The target is an RNA-binding protein from Burkholderiales, or possibly one domain of it.

Target sequence: MSRLLLTNIEPNTADDEVRALLEKYGLPPCDVIEQVPGDGTRPSVVMTFDDIDPDTLHKYAERIHHMFWKGRELTAQVLSDRFS

Starting nanobody, numbered sequentially rather than by an antibody scheme: EVQLVESGGGLVQPGGSLRLSCAASGFTFSRLAMGWFRQAPGQEREFVALIIVLVGWIDYSDSAKGRFTISRDNAKNTVYLQMNSLKPEDTGVYFCAAEILFGEDPTEPNPLYWGQGTQVTVSS

Computed backbone of the complex, before any changes:
């Protein structure tokens, strides 16, 4: 199990839009999406992938890291499994 | 290098409360994933709680859910663990840990840093 943090998302982006982004750029589908609005200025999502190790997920994340999406530059960051 | 200084451990009776603090320095606080682990004598170090400082995303172990709360104070570069309804089985050394997010080399794991540990003892 590994997790991907996607930050600086356009406000009010729906889960289905995030899932469509993954599909468009050839990433595997995530098992869970968790919206993290923060203070509302830099909305984020944490995505859980049950059957993917962090090193493999990192390679997929490179496809979208620093991409401009919906007028914003995204960051995609794999969370270590050392905190689980 | 990230430096972590824990405080707030001590001796408390069952049902009591403690708040642990972990002050971070030496790196941009908002780029850290920070959390707490604990280790009882003769046991492996176990995960307790995690916060991603930038966004405030939080995860808890099953044993921590409902009794412990992790939080942060960005102005003080500090993460807290509020522990309520303490039980003798919560006794152990509590370690603050931090991982730098957004490593520059994708083929290497991000550095992981540990505090010195603070003792929590729950006994009557």

All structures and binding effects here are computed predictions, and none has been measured.

## Round 1: L54K

If L54K were made in the binder's CDR2, binding would probably be about the same. Neither leucine nor lysine keeps a steady contact with the target, which may be why a charge is tolerated here. Elsewhere, binder E99 loses its salt bridge to target R82, and binder L101 comes off target Q77, at no apparent net cost. The starting design remains the parent, the design on which the next edit is made.

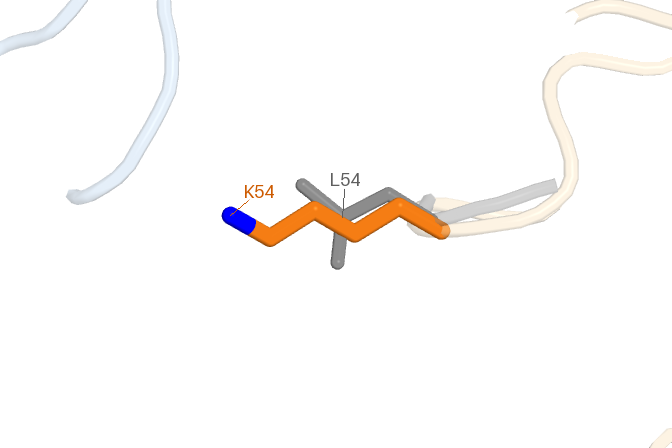
L54K, with no target residue near enough to draw; close-ups show the old side chain in gray, the new one in orange and any target residues in blue. Here and below, any dashes link polar atoms that lie close in one sampled model; the text goes by what most predictions agree on, which may be fewer bonds.

## Round 2: I52F

The prediction for I52F is a large loss of affinity. In the parent, this CDR2 isoleucine sits against target L5 and L79, a small aliphatic patch. Phenylalanine is also hydrophobic, so the likely trouble is the size and shape of its ring, though the variant cannot be placed reliably enough to check. We keep isoleucine.

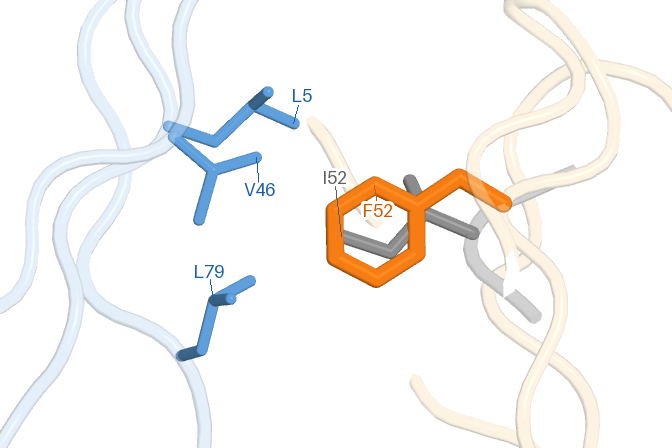
I52F beside target L5, V46 and L79.

## Round 3: W57L

What W57L produces in the model is much weaker binding. The CDR2 tryptophan lies across target strand residues R3, E34, V36 and V46, and hydrogen-bonds to E34. Leucine reaches only V36. It has neither the broad face of the indole nor its NH donor, which plausibly accounts for the loss. The parent stands.

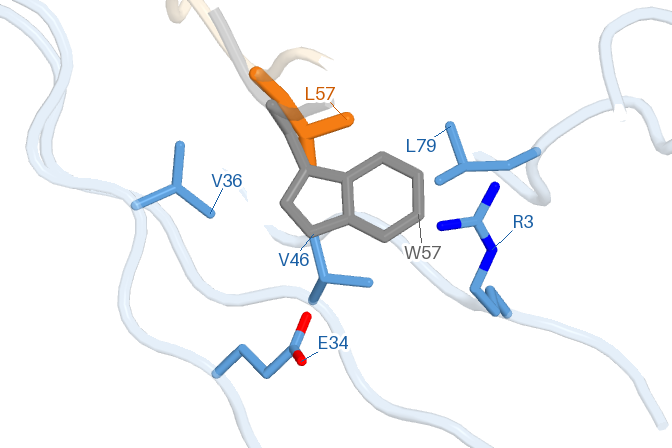
W57L among target R3, E34, V36, V46 and L79.

## Round 4: W57Q

With W57Q at the same site, binding would probably be severely compromised. No dependable pose emerges, so there are no new contacts to read. Glutamine can donate a hydrogen bond but cannot cover target V36 and V46 as an indole does. Taken with the leucine result, this suggests that a small greasy group or a donor alone is not enough. Tryptophan stays.

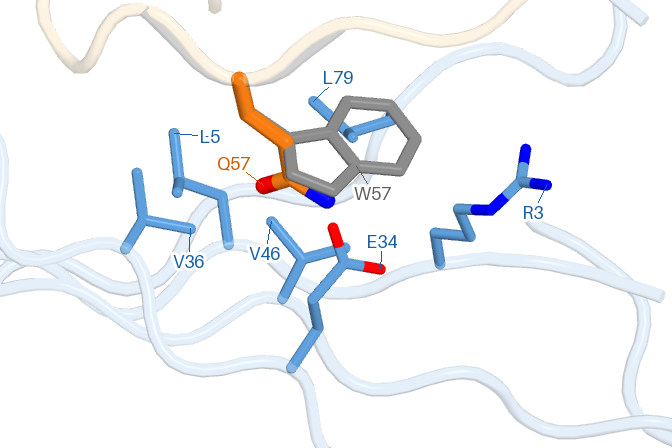
W57Q laid onto the parent's pose, with target R3, E34, V36 and V46 among the residues drawn.

## Round 5: E99T

E99T, in CDR3, is predicted to reduce affinity. The glutamate rests against target S80 and F83 and forms a salt bridge with R82, all in the target's C-terminal tail. Threonine retains only F83, and may be too short to engage the rest. Binder F47 and N110 also lose contacts with the tail, and new packing of binder F102 and P106 on target L5 and A61, respectively, does not seem to compensate. The edit is dropped.

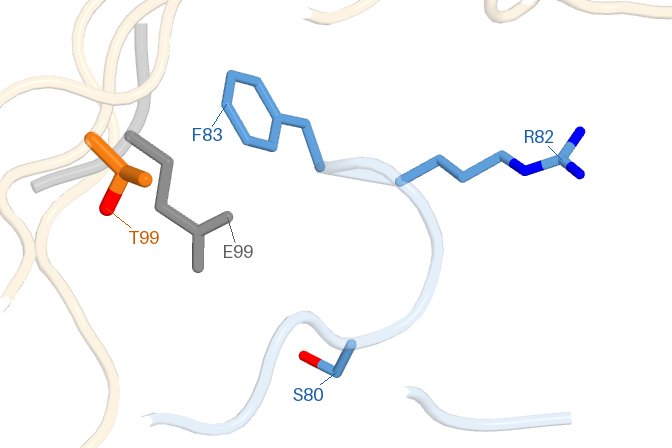
E99T next to target S80, R82 and F83.

## Round 6: L54K and E99Q

Together, L54K and E99Q produce tighter predicted binding. Binder K54 still has no lasting contact. Binder Q99 gives up the salt bridge to target R82, but hydrogen-bonds to the backbone of target V78 and S80 and adds L79 to its packing on S80 and F83. Binder F37 now meets target R82 and binder F102 meets target L5 and T7, while binder A97 and N110 lose contacts with the tail.

Since L54K alone is neutral, E99Q is the likelier cause. Its amide can donate hydrogen bonds to backbone carbonyls, which a carboxylate cannot. Both edits enter the parent.

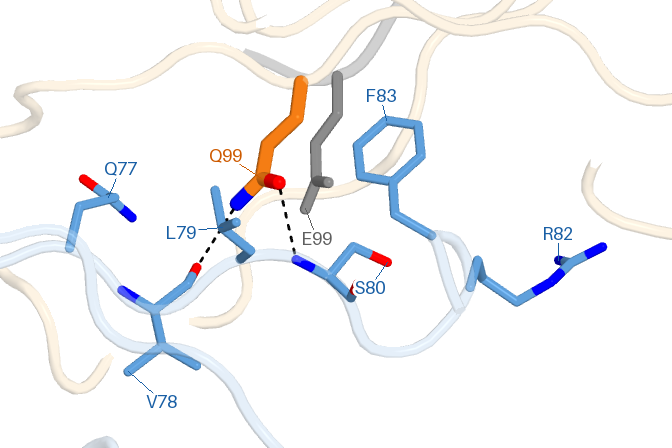
E99Q with target Q77, V78, L79, S80, R82 and F83.

## Round 7: G103N and T107S

If G103N and T107S were made in CDR3, binding would probably improve. Binder position 103 keeps its backbone hydrogen bond to target Q77. At binder position 107, threonine's packing against target E62 gives way to a hydrogen bond from the serine backbone to H58, on a target helix. The loop may settle better without threonine's branch or glycine's flexibility, but the two effects cannot be separated. Both edits are carried forward.

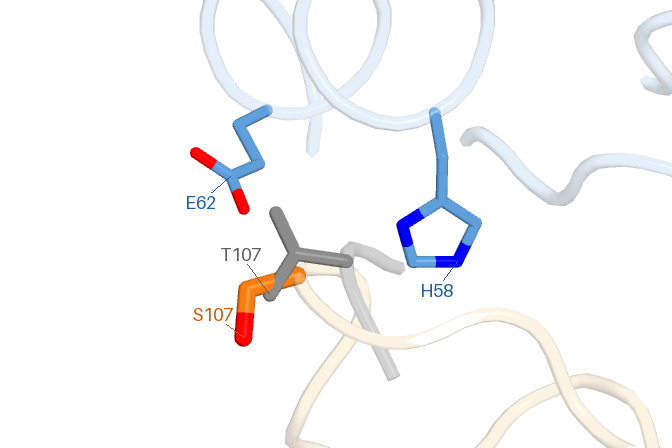
T107S near target H58 and E62.

## Round 8: S107P

S107P comes out as affinity-neutral in the prediction. Proline, which has no backbone NH, loses the hydrogen bond to target H58 and only grazes that residue. Binder E104 also loses its hydrogen bond to target H66. Either these bonds are worth little or a stiffer loop offsets them. The parent keeps serine.

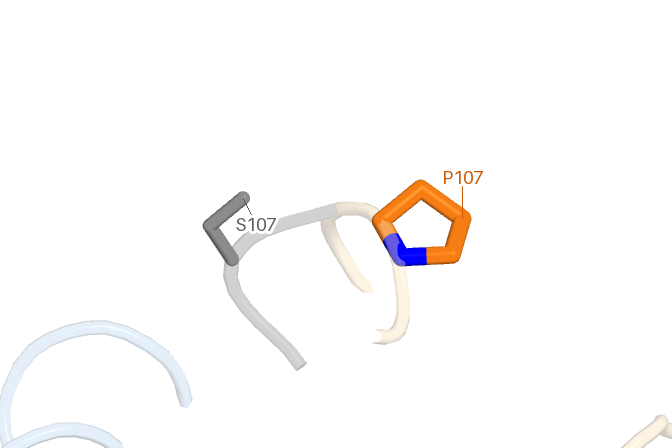
S107P, with the old binder laid onto the new pose and no target residue close enough to show.

## Round 9: N103Y

What N103Y yields is essentially unaltered predicted binding. This binder position bonds to target Q77 through its backbone, and tyrosine does so just as asparagine and glycine do, which may explain the tolerance. The hydrogen bonds from binder E104 to target H66 and from binder S107 to target H58 again disappear without evident penalty. Asparagine stays.

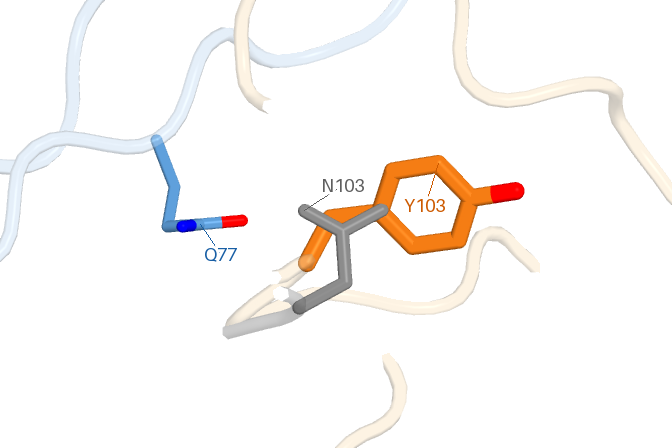
N103Y beside target Q77.

## Round 10: L101V and P106V

Were L101V and P106V made in CDR3, binding would probably suffer. At binder position 101, the shorter valine keeps target L79 but trades Q77 for L5. Binder P106 lies against target H65 and makes a backbone hydrogen bond to target H58, whereas valine merely brushes H65 and Q77. Lost reach at one site or lost rigidity at the other could be responsible, and neither edit is kept.

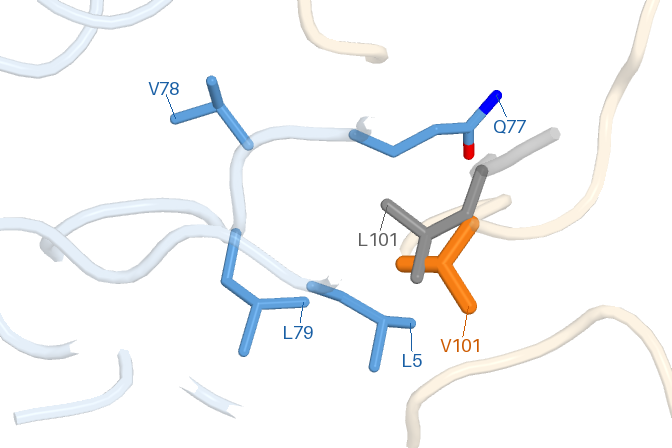
L101V among target L5, Q77, V78 and L79.

## Round 11: D59S and L101Y

The pair D59S and L101Y is computed to lower affinity sharply. Serine removes the CDR2 charge that pairs with target R3, and the tyrosine holds target L79 but loses Q77. Binder Q99 also loses its bond to the target V78 backbone, and binder I52 and F37 come off target L5 and R82. The missing salt bridge and a bulky ring disturbing its neighbours are both credible causes. The parent is unchanged.

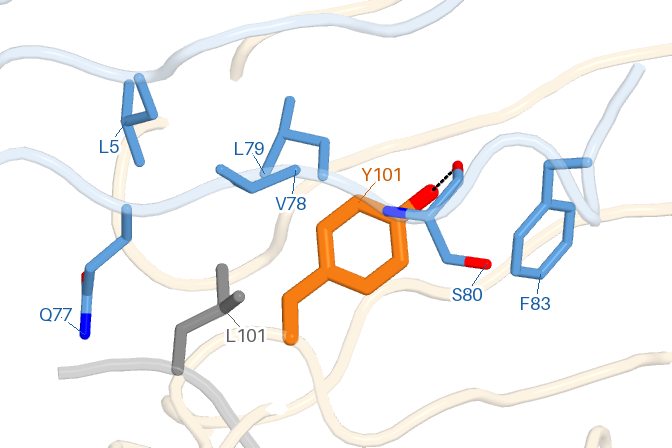
L101Y with target L5, Q77, V78, L79, S80 and F83.

## Round 12: Q99E and E108G

What Q99E and E108G produce is weaker modelled binding. Back at binder position 99, glutamate recovers the salt bridge to target R82 and still bonds to S80, but loses the V78 backbone bond and the L79 packing. The new CDR3 glycine loses a backbone hydrogen bond to target H58. The result fits the preference for glutamine inferred in round 6, although a looser loop could contribute too. Both edits are discarded.

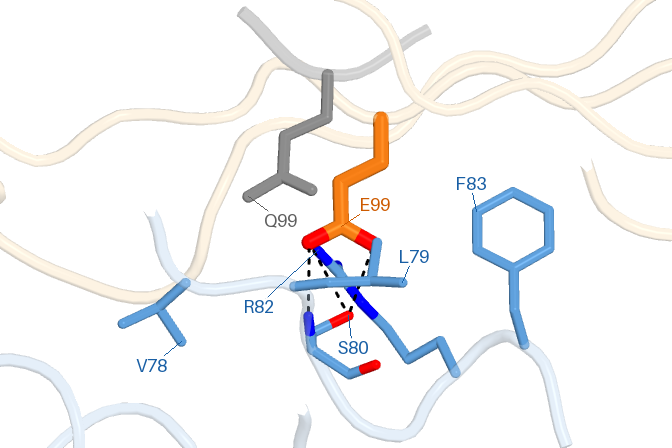
Q99E alongside target V78, L79, S80, R82 and F83.

## Round 13: R31K

If R31K were made in CDR1, binding would probably be improved. Neither arginine nor lysine engages the target steadily, and the charge is the same. The only contact changes are lost hydrogen bonds, from the binder F102 backbone to target Q77 and from binder E104 to target H66, so the contacts do not explain the gain. R31K joins the parent.

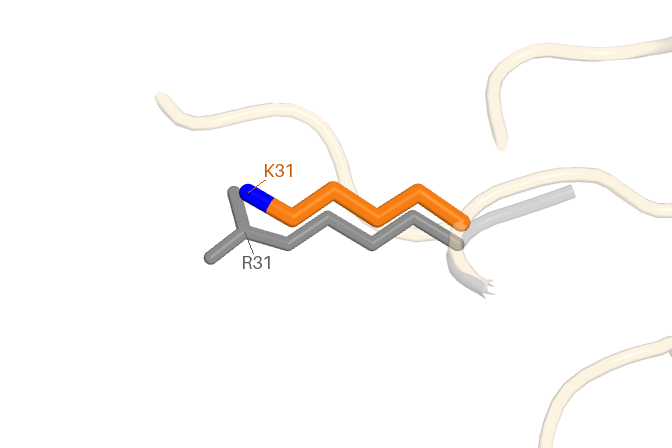
R31K, with no target residue within drawing range.

## Round 14: L50Y and L101I

For L50Y with L101I, the prediction is a steep fall in affinity. Binder L50, in CDR2, packs against target F83, while tyrosine loses that contact and only skims S80. The isoleucine makes glancing contact with target V78 and L79 in place of leucine's packing on Q77 and L79, and binder Q99 loses its hold on V78 and L79. Crowding of the target's tail, an awkward beta branch, or both may be at work. We keep both leucines.

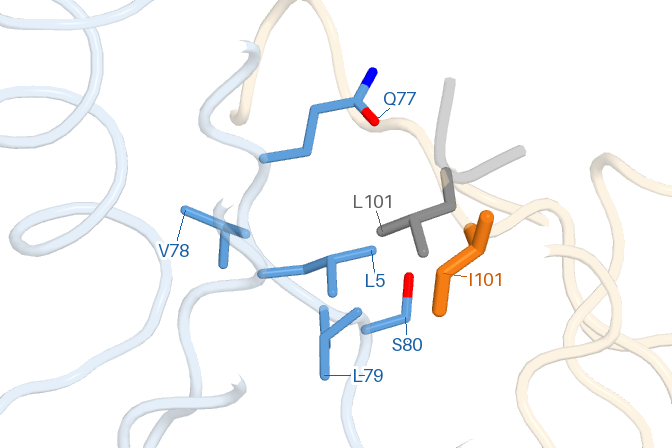
L101I near target L5, Q77, V78, L79 and S80.

## Round 15: I52V and E108T

I52V and E108T together give weaker predicted binding. Valine, a carbon smaller than isoleucine, scarcely reaches target L5 and L79. Binder position 108 is only marginally in touch with target H58, before and after. The contacts point toward underpacking at binder position 52, but neither edit is tested alone. The parent stands.

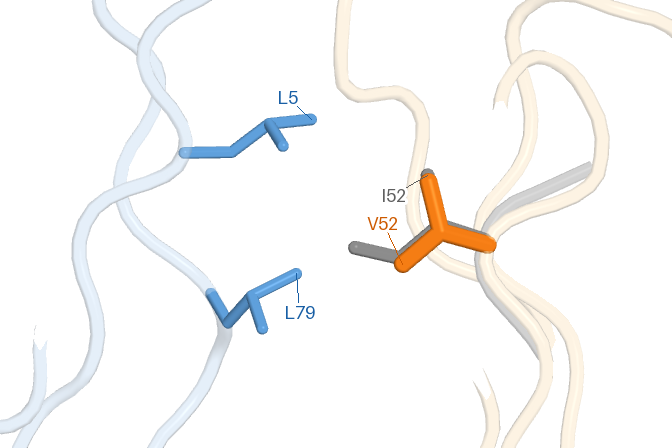
I52V facing target L5 and L79.

## Round 16: L101F and S107Y

With L101F and S107Y in place, binding would probably be compromised. Phenylalanine adds target L5 and V78 to the Q77 and L79 that leucine already covers, but binder Q99 comes away from target F83. The tyrosine exchanges a backbone hydrogen bond to target H58 for packing on E62. Either ring might shift CDR3 unfavorably despite the added packing, and neither is retained.

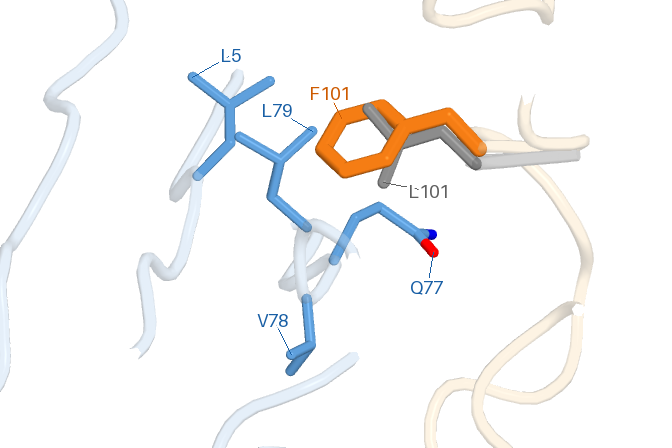
L101F against target L5, Q77, V78 and L79.

## Round 17: Q99Y

Q99Y is predicted to be affinity-reducing. Tyrosine still packs against target S80 and F83 and bonds to the S80 backbone, but the V78 bond and the L79 contact go, as does binder F37's contact with target R82. Binder V55, W57 and A97 pick up some packing, apparently too little to compensate. A compact amide seems to fit this stretch of backbone better, and glutamine stays.

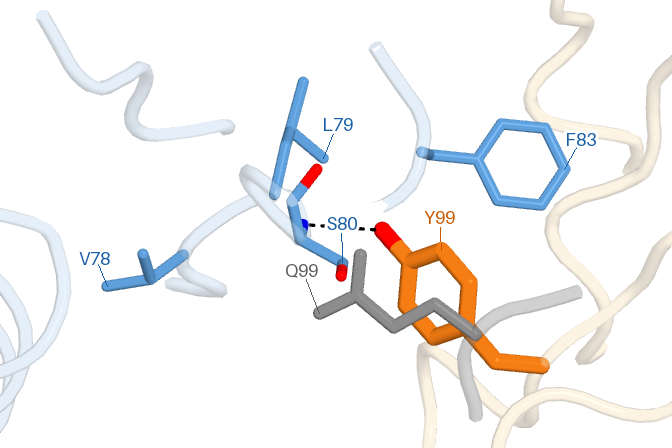
Q99Y with target V78, L79, S80 and F83.

## Round 18: L101F

What L101F produces on its own is weaker computed binding. The ring again spreads over target L5, Q77, V78 and L79, and binder L50 gains target L79. However, binder Q99 again loses target F83, and binder F102 loses target T7. The edit is therefore unfavorable even without S107Y, perhaps because the ring makes its contacts at its neighbours' expense. The parent keeps leucine.

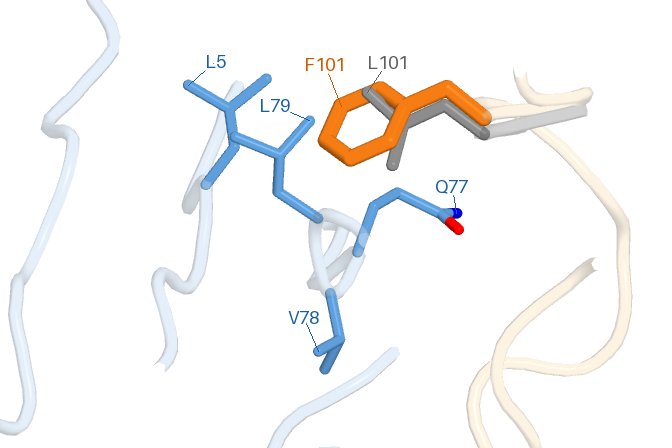
L101F as a single edit, with target L5, Q77, V78 and L79.

## Round 19: P111K

If P111K were made in CDR3, binding would probably be stronger. Neither residue has a persistent target contact, but the adjacent binder N110 now packs against target P54 and hydrogen-bonds to D55, both in a helix. The effect looks indirect: removing proline may free the backbone to bring its neighbour into place. The edit is kept.

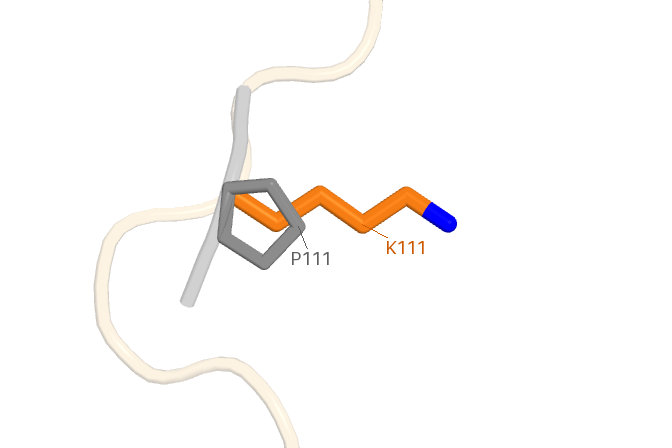
P111K, with no target residue near enough to appear.

## The best design and what the target wants

The round 19 design is the best overall and is predicted to bind far better than the start. It carries R31K, L54K, E99Q, G103N, T107S and P111K.

Final sequence: EVQLVESGGGLVQPGGSLRLSCAASGFTFSKLAMGWFRQAPGQEREFVALIIVKVGWIDYSDSAKGRFTISRDNAKNTVYLQMNSLKPEDTGVYFCAAQILFNEDPSEPNKLYWGQGTQVTVSS

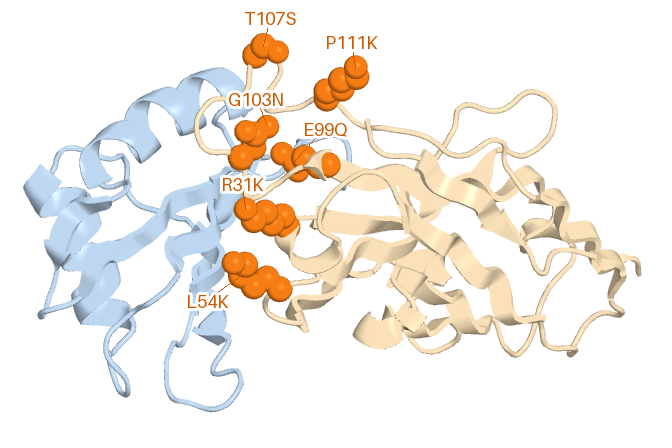
The final complex, with the target in pale blue, the binder in pale orange and the side chains that differ from the start as orange spheres.

On the target's strands, the predictions favor a broad aromatic with a hydrogen-bond donor, binder W57, covering target R3, E34, V36 and V46. Leucine and glutamine are both very poor substitutes. Binder D59 supplies a counter-charge for target R3 and seems worth keeping, though its removal is tested only in a pair.

Around target L5, L79 and F83, they favor closely fitted aliphatic side chains: binder L50, I52 and L101. Phenylalanine is unfavorable at either 52 or 101, and every paired edit that changes one of these three also fares worse. Binder F37, F47, L112 and W114 pack around the target's tail, and binder F102 covers target L5, T7 and Q77, although no edit tests them.

At binder position 99, the favored side chain is a neutral amide that bonds to the backbone of target V78 and S80, even at the price of a salt bridge. Threonine and tyrosine are best avoided there. Binder positions 54, 103 and 107 tolerate some change, and lysine is favored at 31 and 111 without steady contact of its own. Overall, the predictions favor preserving the fit of the hydrophobic core, avoiding extra bulk within it, and adjusting the loops around it.